# Substitutions in a minibinder against a Microcystis sigma-70 region 2 protein

A tryptophan, with its broad indole ring, is the most distinctive residue of this helical site on an RNA polymerase sigma-70 region 2 domain-containing protein from Microcystis. All structures and effects described here are predicted, and none rests on a binding measurement.

Target sequence: MLLSLNKTQNNSRQKHQSVTAEANLLKQLSLGEQKAFWSLWLSHQEYLYCRCINWMGGNRKDAEEALSRATIKAWEKLPIHAEKITNPQAWLTRMTHNVCVDIHREN

Starting 72-residue minibinder: MSEEELEEEEKIIFRAGFSIAIEILKRLGMSDEDVEAFEEYGEYVAENGNSRERARALRIGILLIKRQIARR

Backbone model:
Amino acid sequence: MLLSLNKTQNNSRQKHQSVTAEANLLKQLSLGEQKAFWSLWLSHQEYLYCRCINWMGGNRKDAEEALSRATIKAWEKLPIHAEKITNPQAWLTRMTHNVCVDIHREN
Amino acid sequence: MSEEELEEEEKIIFRAGFSIAIEILKRLGMSDEDVEAFEEYGEYVAENGNSRERARALRIGILLIKRQIARR
């Protein structure tokens, strides 16, 4: 039941729709439809949070700061880069990692 | 106070804080489309998020406000 129970009816459908839906969300973002941002971001948010935990040495407050800054940066950058993004998770992960690096330089 | 009463109080506090952030963003000149997108996110988090997700949404609101101020 690894995939199934957290959104009950959504598990199989959401997975299939996520692949197609992410391409559509990126298209919407490239056209200036900013509401698509939250649909895309929320599907990656917990994964990115876990990555931030690791990158920030287990510090949850630092991870939340990194993730929140990454949210703002993605809010700004995704519409600009959406046409060229072929792997959204990889792109978001790299961008988020760069935010964590920036925070370390400030400290 | 029961867990359910604490959760409802947290939602009330969240909605108040998030509404303040929205109002500030409007006054700072954020576009209607961006405001509407952020409002929809806030309503989703209010109804479906946990305490951590609500705190995160408020933090994002604060960061958006800082960004709007810095663009002046």

That tryptophan is target Trp38. The binder's second helix lies across it and target Lys35, Leu42 and Trp75, while the third helix meets target Ser68, Thr71, Ile72 and several glutamates. Each candidate is made by substituting binder residues in the best design so far.

## Ile60 to Tyr

Ile60 to Tyr scores far below the starting design. From the third helix, the isoleucine rests against target Trp38, Ser68 and Thr71. The candidate cannot be placed reliably on the target, perhaps because a phenol ring is too large for this space.

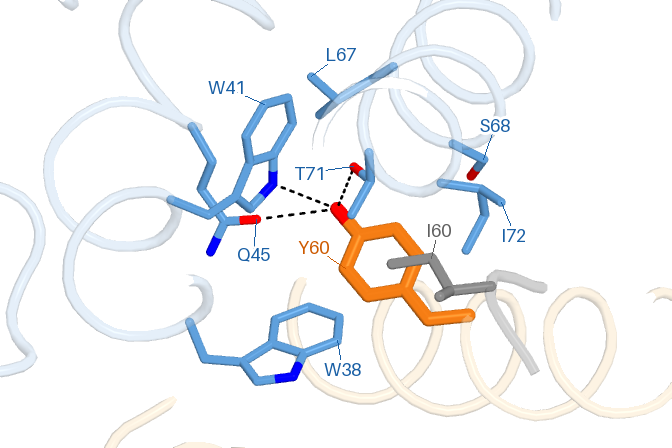
Ile60 to Tyr near target Trp38, Ser68 and Thr71, with the old side chain gray, the new one orange and target residues blue. These views use one predicted model apiece and draw its polar contacts as dashes; a bond that most other predictions lack is treated as absent in the text.

## Asp34 to Phe, Tyr41 to Phe, Arg56 to Lys and Leu63 to Ile

This combination is predicted to be severely damaging. The original residues span the site, touching target Trp75, Trp38, Glu64 and Ile72, respectively. No dependable binding arrangement emerges, and no single substitution can be blamed.

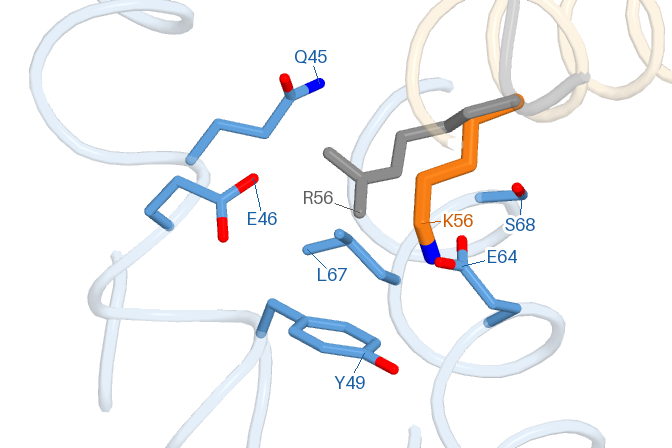
Arg56 to Lys, superimposed on the earlier design's pose, near target Gln45, Glu46 and Glu64.

## Leu64 to Val

Leu64 to Val is expected to enhance affinity and is carried forward. Both side chains touch target Ile72 from the third helix. Elsewhere, binder Ala37 and Phe38 now reach target Trp75, and binder Arg71 forms a salt bridge with target Glu76. The helices may settle differently around valine.

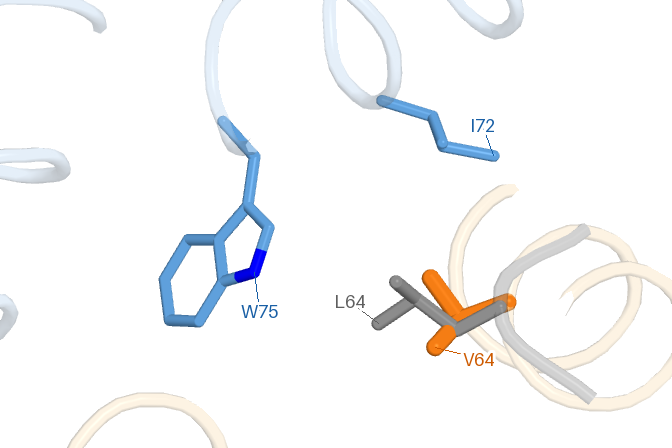
Leu64 to Val beside target Ile72 and Trp75.

## Glu33 to Asp

Glu33 to Asp scores about level with the best design so far and is not kept. The shorter side chain loses a hydrogen bond to the backbone of target Gln34, which suggests that this bond contributes little.

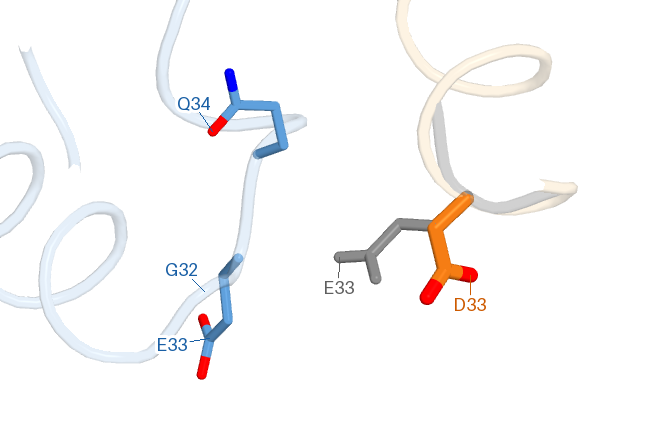
Binder Glu33 to Asp near target Gly32, Glu33 and Gln34.

## Tyr44 to Glu and Arg67 to Lys

Together, these substitutions are expected to hurt. Binder position 44 leaves target Leu42 for Ser4 and the backbone of Leu5, near the target's amino terminus. The lysine preserves the salt bridge to target Glu76 and also touches Ile72. Uncovering the hydrophobic Leu42 may be costly, although either substitution could be responsible.

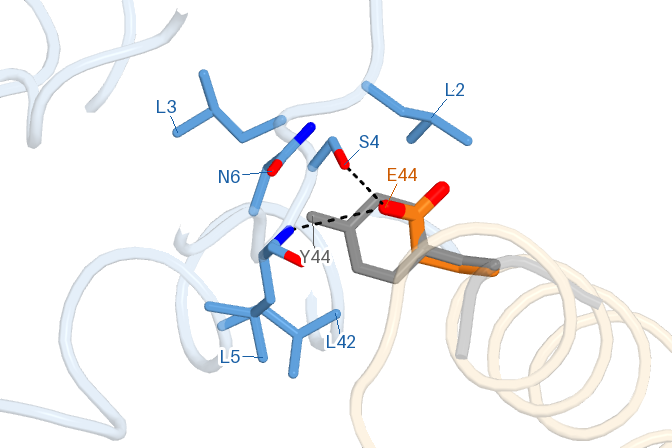
Tyr44 to Glu with target Ser4, Leu5 and Leu42.

## Ala37 to Gly and Tyr44 to Glu

This second-helix pair is predicted to be tolerated, with no clear gain, and is not adopted. Alanine touches target Lys35 and Trp75 and makes a backbone hydrogen bond to Trp38, whereas glycine only grazes Lys35 and Trp38. Here binder Glu44 stays on target Leu42, and new contacts, such as binder Met30 against target Trp75, may offset the losses.

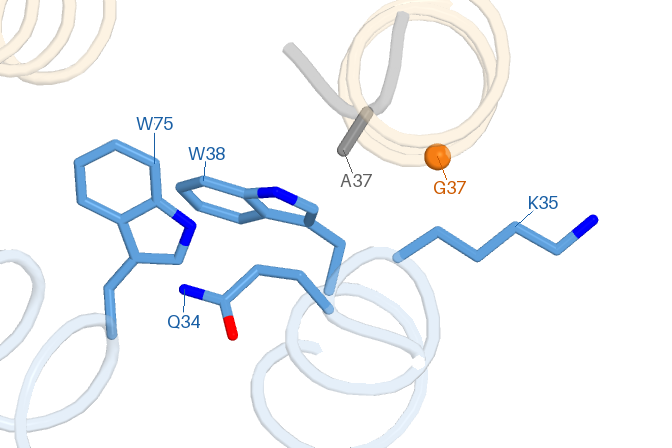
Ala37 to Gly near target Lys35, Trp38 and Trp75.

## Glu40 to Arg, Tyr44 to Ile, Arg59 to Asn and Leu63 to Ala

The candidate scores far below the best design so far. Charge reversal at binder position 40 removes the salt bridge to target Lys35, and the neutral asparagine loses the one to target Glu65. The isoleucine still covers target Leu42, while the alanine keeps target Ile72 but not Ser68. Lost charge pairing and thinner packing probably both contribute.

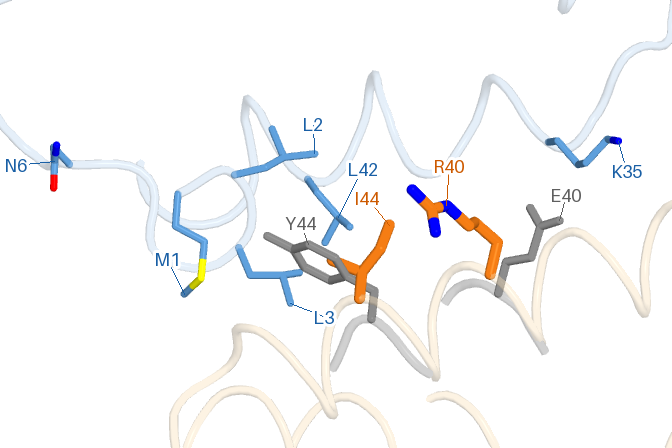
Tyr44 to Ile and Glu40 to Arg near target Lys35 and Leu42.

## Glu33 to Gln, Phe38 to Tyr, Leu63 to Met and Arg71 to Met

These substitutions are expected to reduce affinity. The glutamine's hydrogen bond shifts to the backbone of target Gly32, the tyrosine retains both contacted tryptophans, and binder Met63 adds target Arg69. The clearest loss, and a possible cause, is the salt bridge from binder loop position 71 to target Glu76.

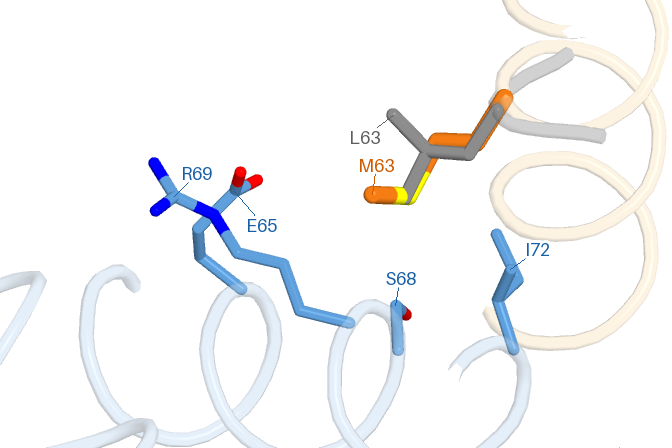
Leu63 to Met beside target Ser68, Arg69 and Ile72.

## Val64 to Phe and Arg67 to Ser

This third-helix pair is predicted to be advantageous, and both substitutions are carried forward. Valine touches only target Ile72, but phenylalanine also reaches Trp75. Serine replaces the salt bridge to target Glu76 with a hydrogen bond. Broader hydrophobic and aromatic packing is a plausible source of the gain, though neither substitution is tested alone.

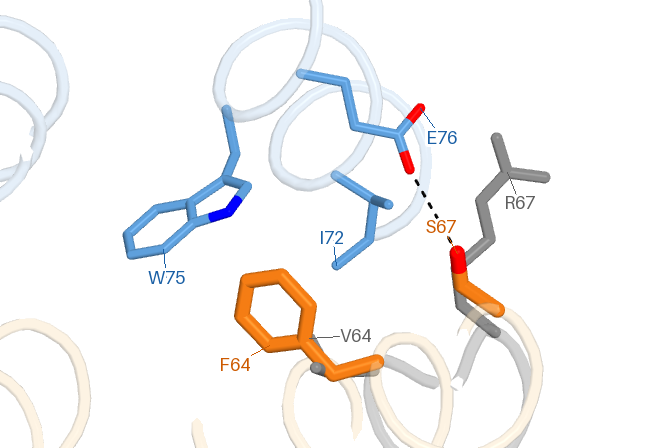
Val64 to Phe and Arg67 to Ser with target Ile72, Trp75 and Glu76.

## Asp34 to Phe and Phe38 to Asn

Together, these are expected to hurt badly. Before substitution, binder Asp34 lies against target Trp75 and binder Phe38 against target Trp38; afterwards, the binder's placement is uncertain. A small polar amide is probably a poor replacement for a ring facing an indole, but Asp34 to Phe, present in an earlier poor candidate, is also suspect.

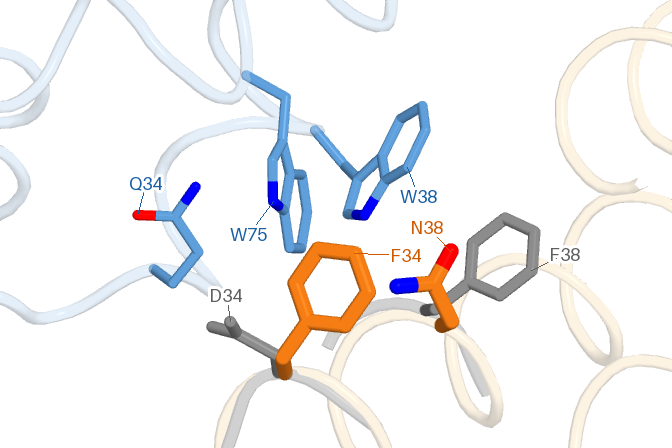
Asp34 to Phe and Phe38 to Asn, superimposed on the earlier design's pose, near target Trp38 and Trp75.

## Arg56 to Lys

Arg56 to Lys alone is expected to reduce affinity sharply. The arginine hydrogen-bonds to target Gln45, lies along Leu67 and pairs with Glu64. Lysine only brushes the first two, and binder Arg59 switches from target Glu65 to Glu64. Positive charge is apparently insufficient without the reach and multiple hydrogen-bond donors of the guanidinium group.

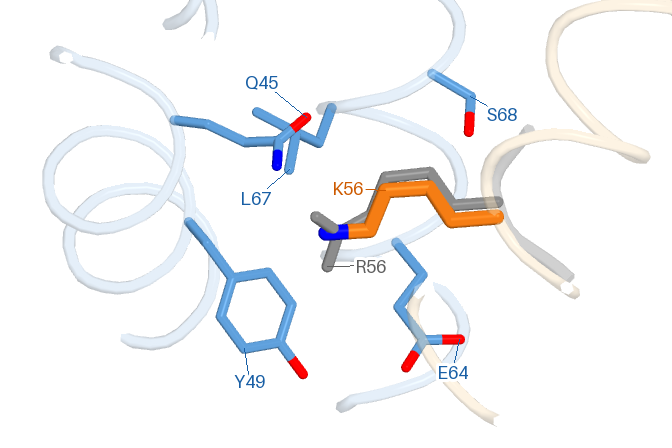
Arg56 to Lys among target Gln45, Glu64 and Leu67.

## Phe14 to Gln

Phe14 to Gln is predicted to be neutral and is not retained. Neither side chain makes lasting contact with the target from the first helix, and the contact shifts elsewhere seem to balance.

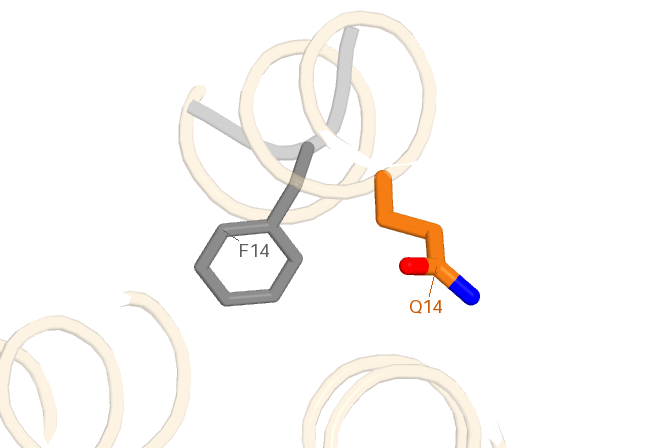
Phe14 to Gln, with no target residue near enough to draw.

## Phe38 to Pro, Glu40 to Gln, Ile60 to Val and Arg71 to Tyr

This set scores far below the best design so far. The replaced residues engage target Trp38, Lys35, Thr71 and Glu76, respectively, and the candidate yields no trustworthy complex. Proline may distort the second helix as well as removing a ring, but its effect is not isolated.

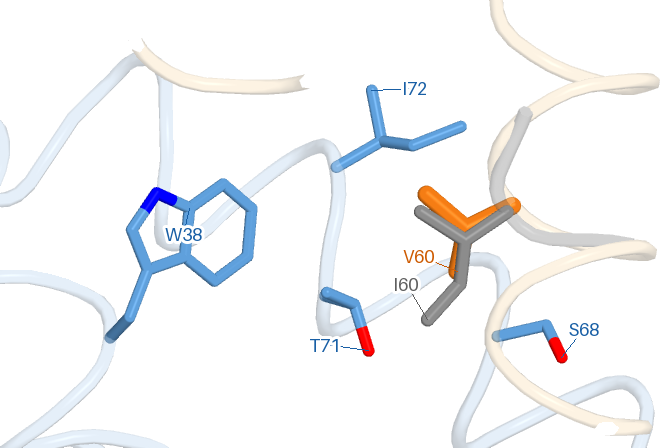
Ile60 to Val near target Trp38, Ser68 and Thr71.

## Gly17 to Ala and Asp32 to Glu

These substitutions are expected neither to help nor to hurt, and are left behind. The positions, in the first and second helices, have no persistent target contact before or after.

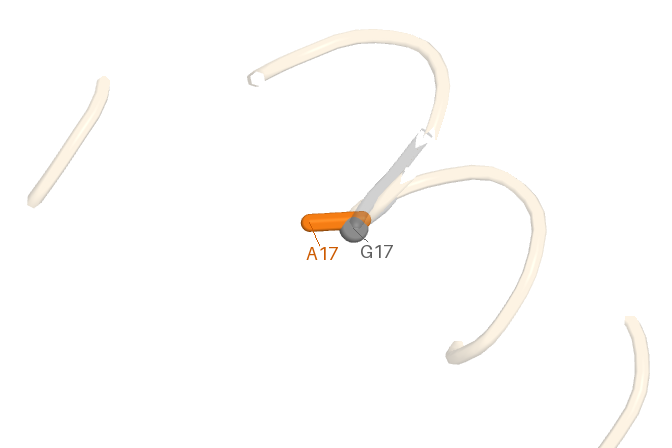
Gly17 to Ala, with no target residue within drawing range.

## Asp34 to Glu

Asp34 to Glu scores about the same as the best design so far, so aspartate stays. The longer acid keeps target Trp75 and adds target Gln34, a contact that appears to offer little.

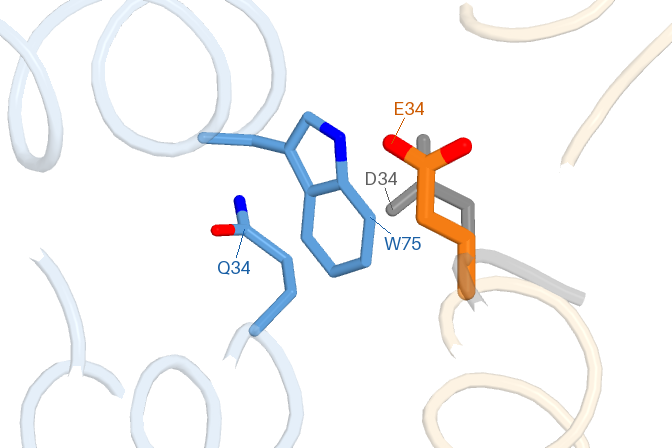
Binder Asp34 to Glu beside target Gln34 and Trp75.

## Glu36 to Lys, Tyr41 to His, Arg56 to Gln and Arg59 to Pro

The combination is predicted to be highly damaging. Salt bridges to target Lys35, Glu64 and Glu65 disappear. The histidine still meets target Trp38 and Leu42, and the glutamine finds a hydrogen bond to target Ser68, but these seem inadequate compensation. Proline may also strain the third helix.

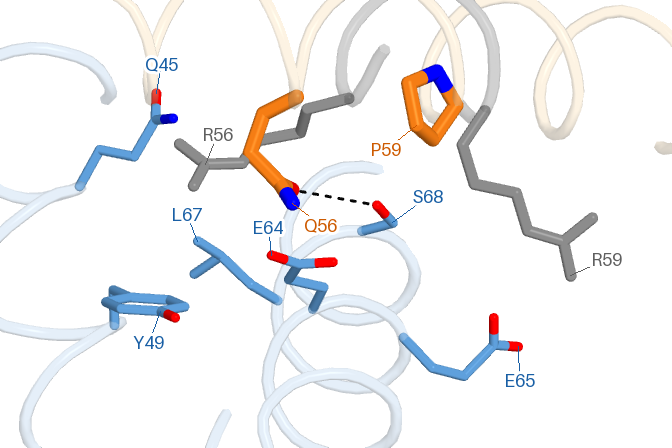
Arg56 to Gln and Arg59 to Pro near target Glu64, Glu65 and Ser68.

## Leu63 to Phe

Leu63 to Phe is expected to hurt greatly. The ring keeps leucine's contacts with target Ser68, Arg69 and Ile72 and adds Glu65. However, binder Arg59 loses its salt bridge to that glutamate, and binder Ala37 its hydrogen bond to target Trp38. The extra bulk may displace neighboring polar interactions.

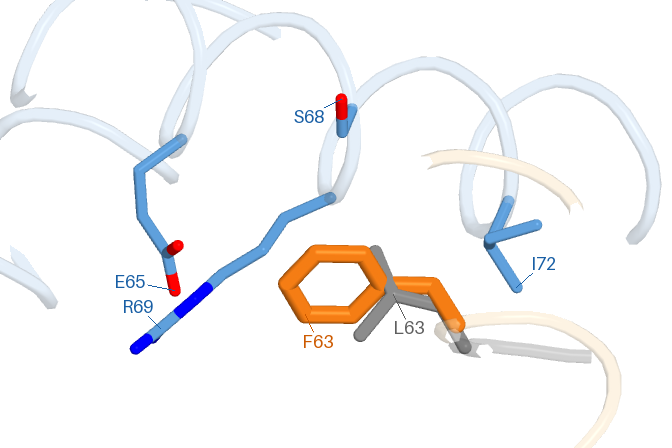
Leu63 to Phe with target Glu65, Ser68, Arg69 and Ile72.

## Tyr41 to Val, Arg56 to Thr, Arg59 to Ser and Leu63 to Tyr

This candidate scores far below the best design so far, and its docking is unresolved. It removes a ring from target Trp38 and Leu42, withdraws the arginines facing target Glu64 and Glu65, and again enlarges binder position 63. Any of these could contribute.

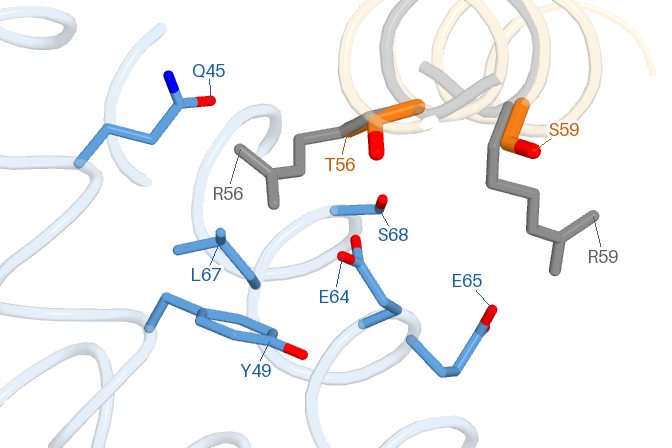
Arg56 to Thr and Arg59 to Ser, superimposed on the earlier design's pose, near target Glu64 and Glu65.

## Ile20 to Lys, Ile24 to Thr, Ala37 to Gly and Ala57 to Val

This set is expected to enhance affinity and is kept in full. Binder positions 20, 24 and 57 make no sustained target contact, and glycine gives up most of alanine's. Binder Tyr41 now touches target Trp41 and takes over the hydrogen bond to target Gln45 from binder Arg56. The helices may sit differently, but the contacts do not reveal which substitution helps.

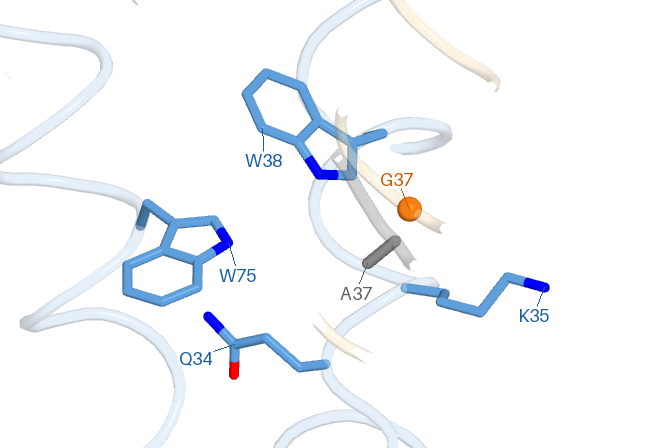
Ala37 to Gly beside target Gln34, Lys35, Trp38 and Trp75.

## The resulting design and the target's preferences

The last candidate is the best overall and scores far above the start. It carries Ile20 to Lys, Ile24 to Thr, Ala37 to Gly, Ala57 to Val, Leu64 to Phe (by way of valine) and Arg67 to Ser.

Final sequence: MSEEELEEEEKIIFRAGFSKAIETLKRLGMSDEDVEGFEEYGEYVAENGNSRERARVLRIGILFIKSQIARR

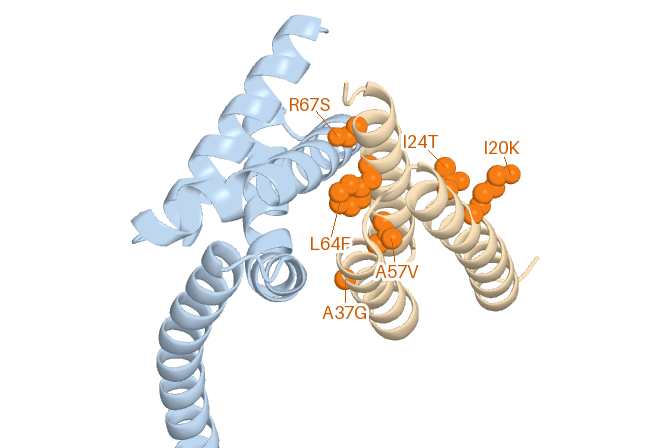
The final complex, with the target pale blue, the binder pale orange and side chains that differ from the start as orange spheres.

The predictions favor an aromatic center, with binder Phe38, Tyr41 and Phe64 around target Trp38, and Phe64 extending to target Ile72 and Trp75. Along target Ser68, they favor the medium-sized aliphatic side chains of binder Ile60 and Leu63. Around this center, binder Glu36 and Glu40 pair with target Lys35, while binder Arg56 and Arg59 pair with target Glu64 and Glu65. Binder Tyr44 covers target Leu42, and binder Ser67 appears sufficient for target Glu76 when Phe64 is present.

Single substitutions argue most clearly against aromatic rings at binder positions 60 and 63 and against lysine at 56. With less certainty, the combined substitutions argue against prolines in the contacting helices, positive charges opposite target Lys35, and the removal of rings facing target Trp38.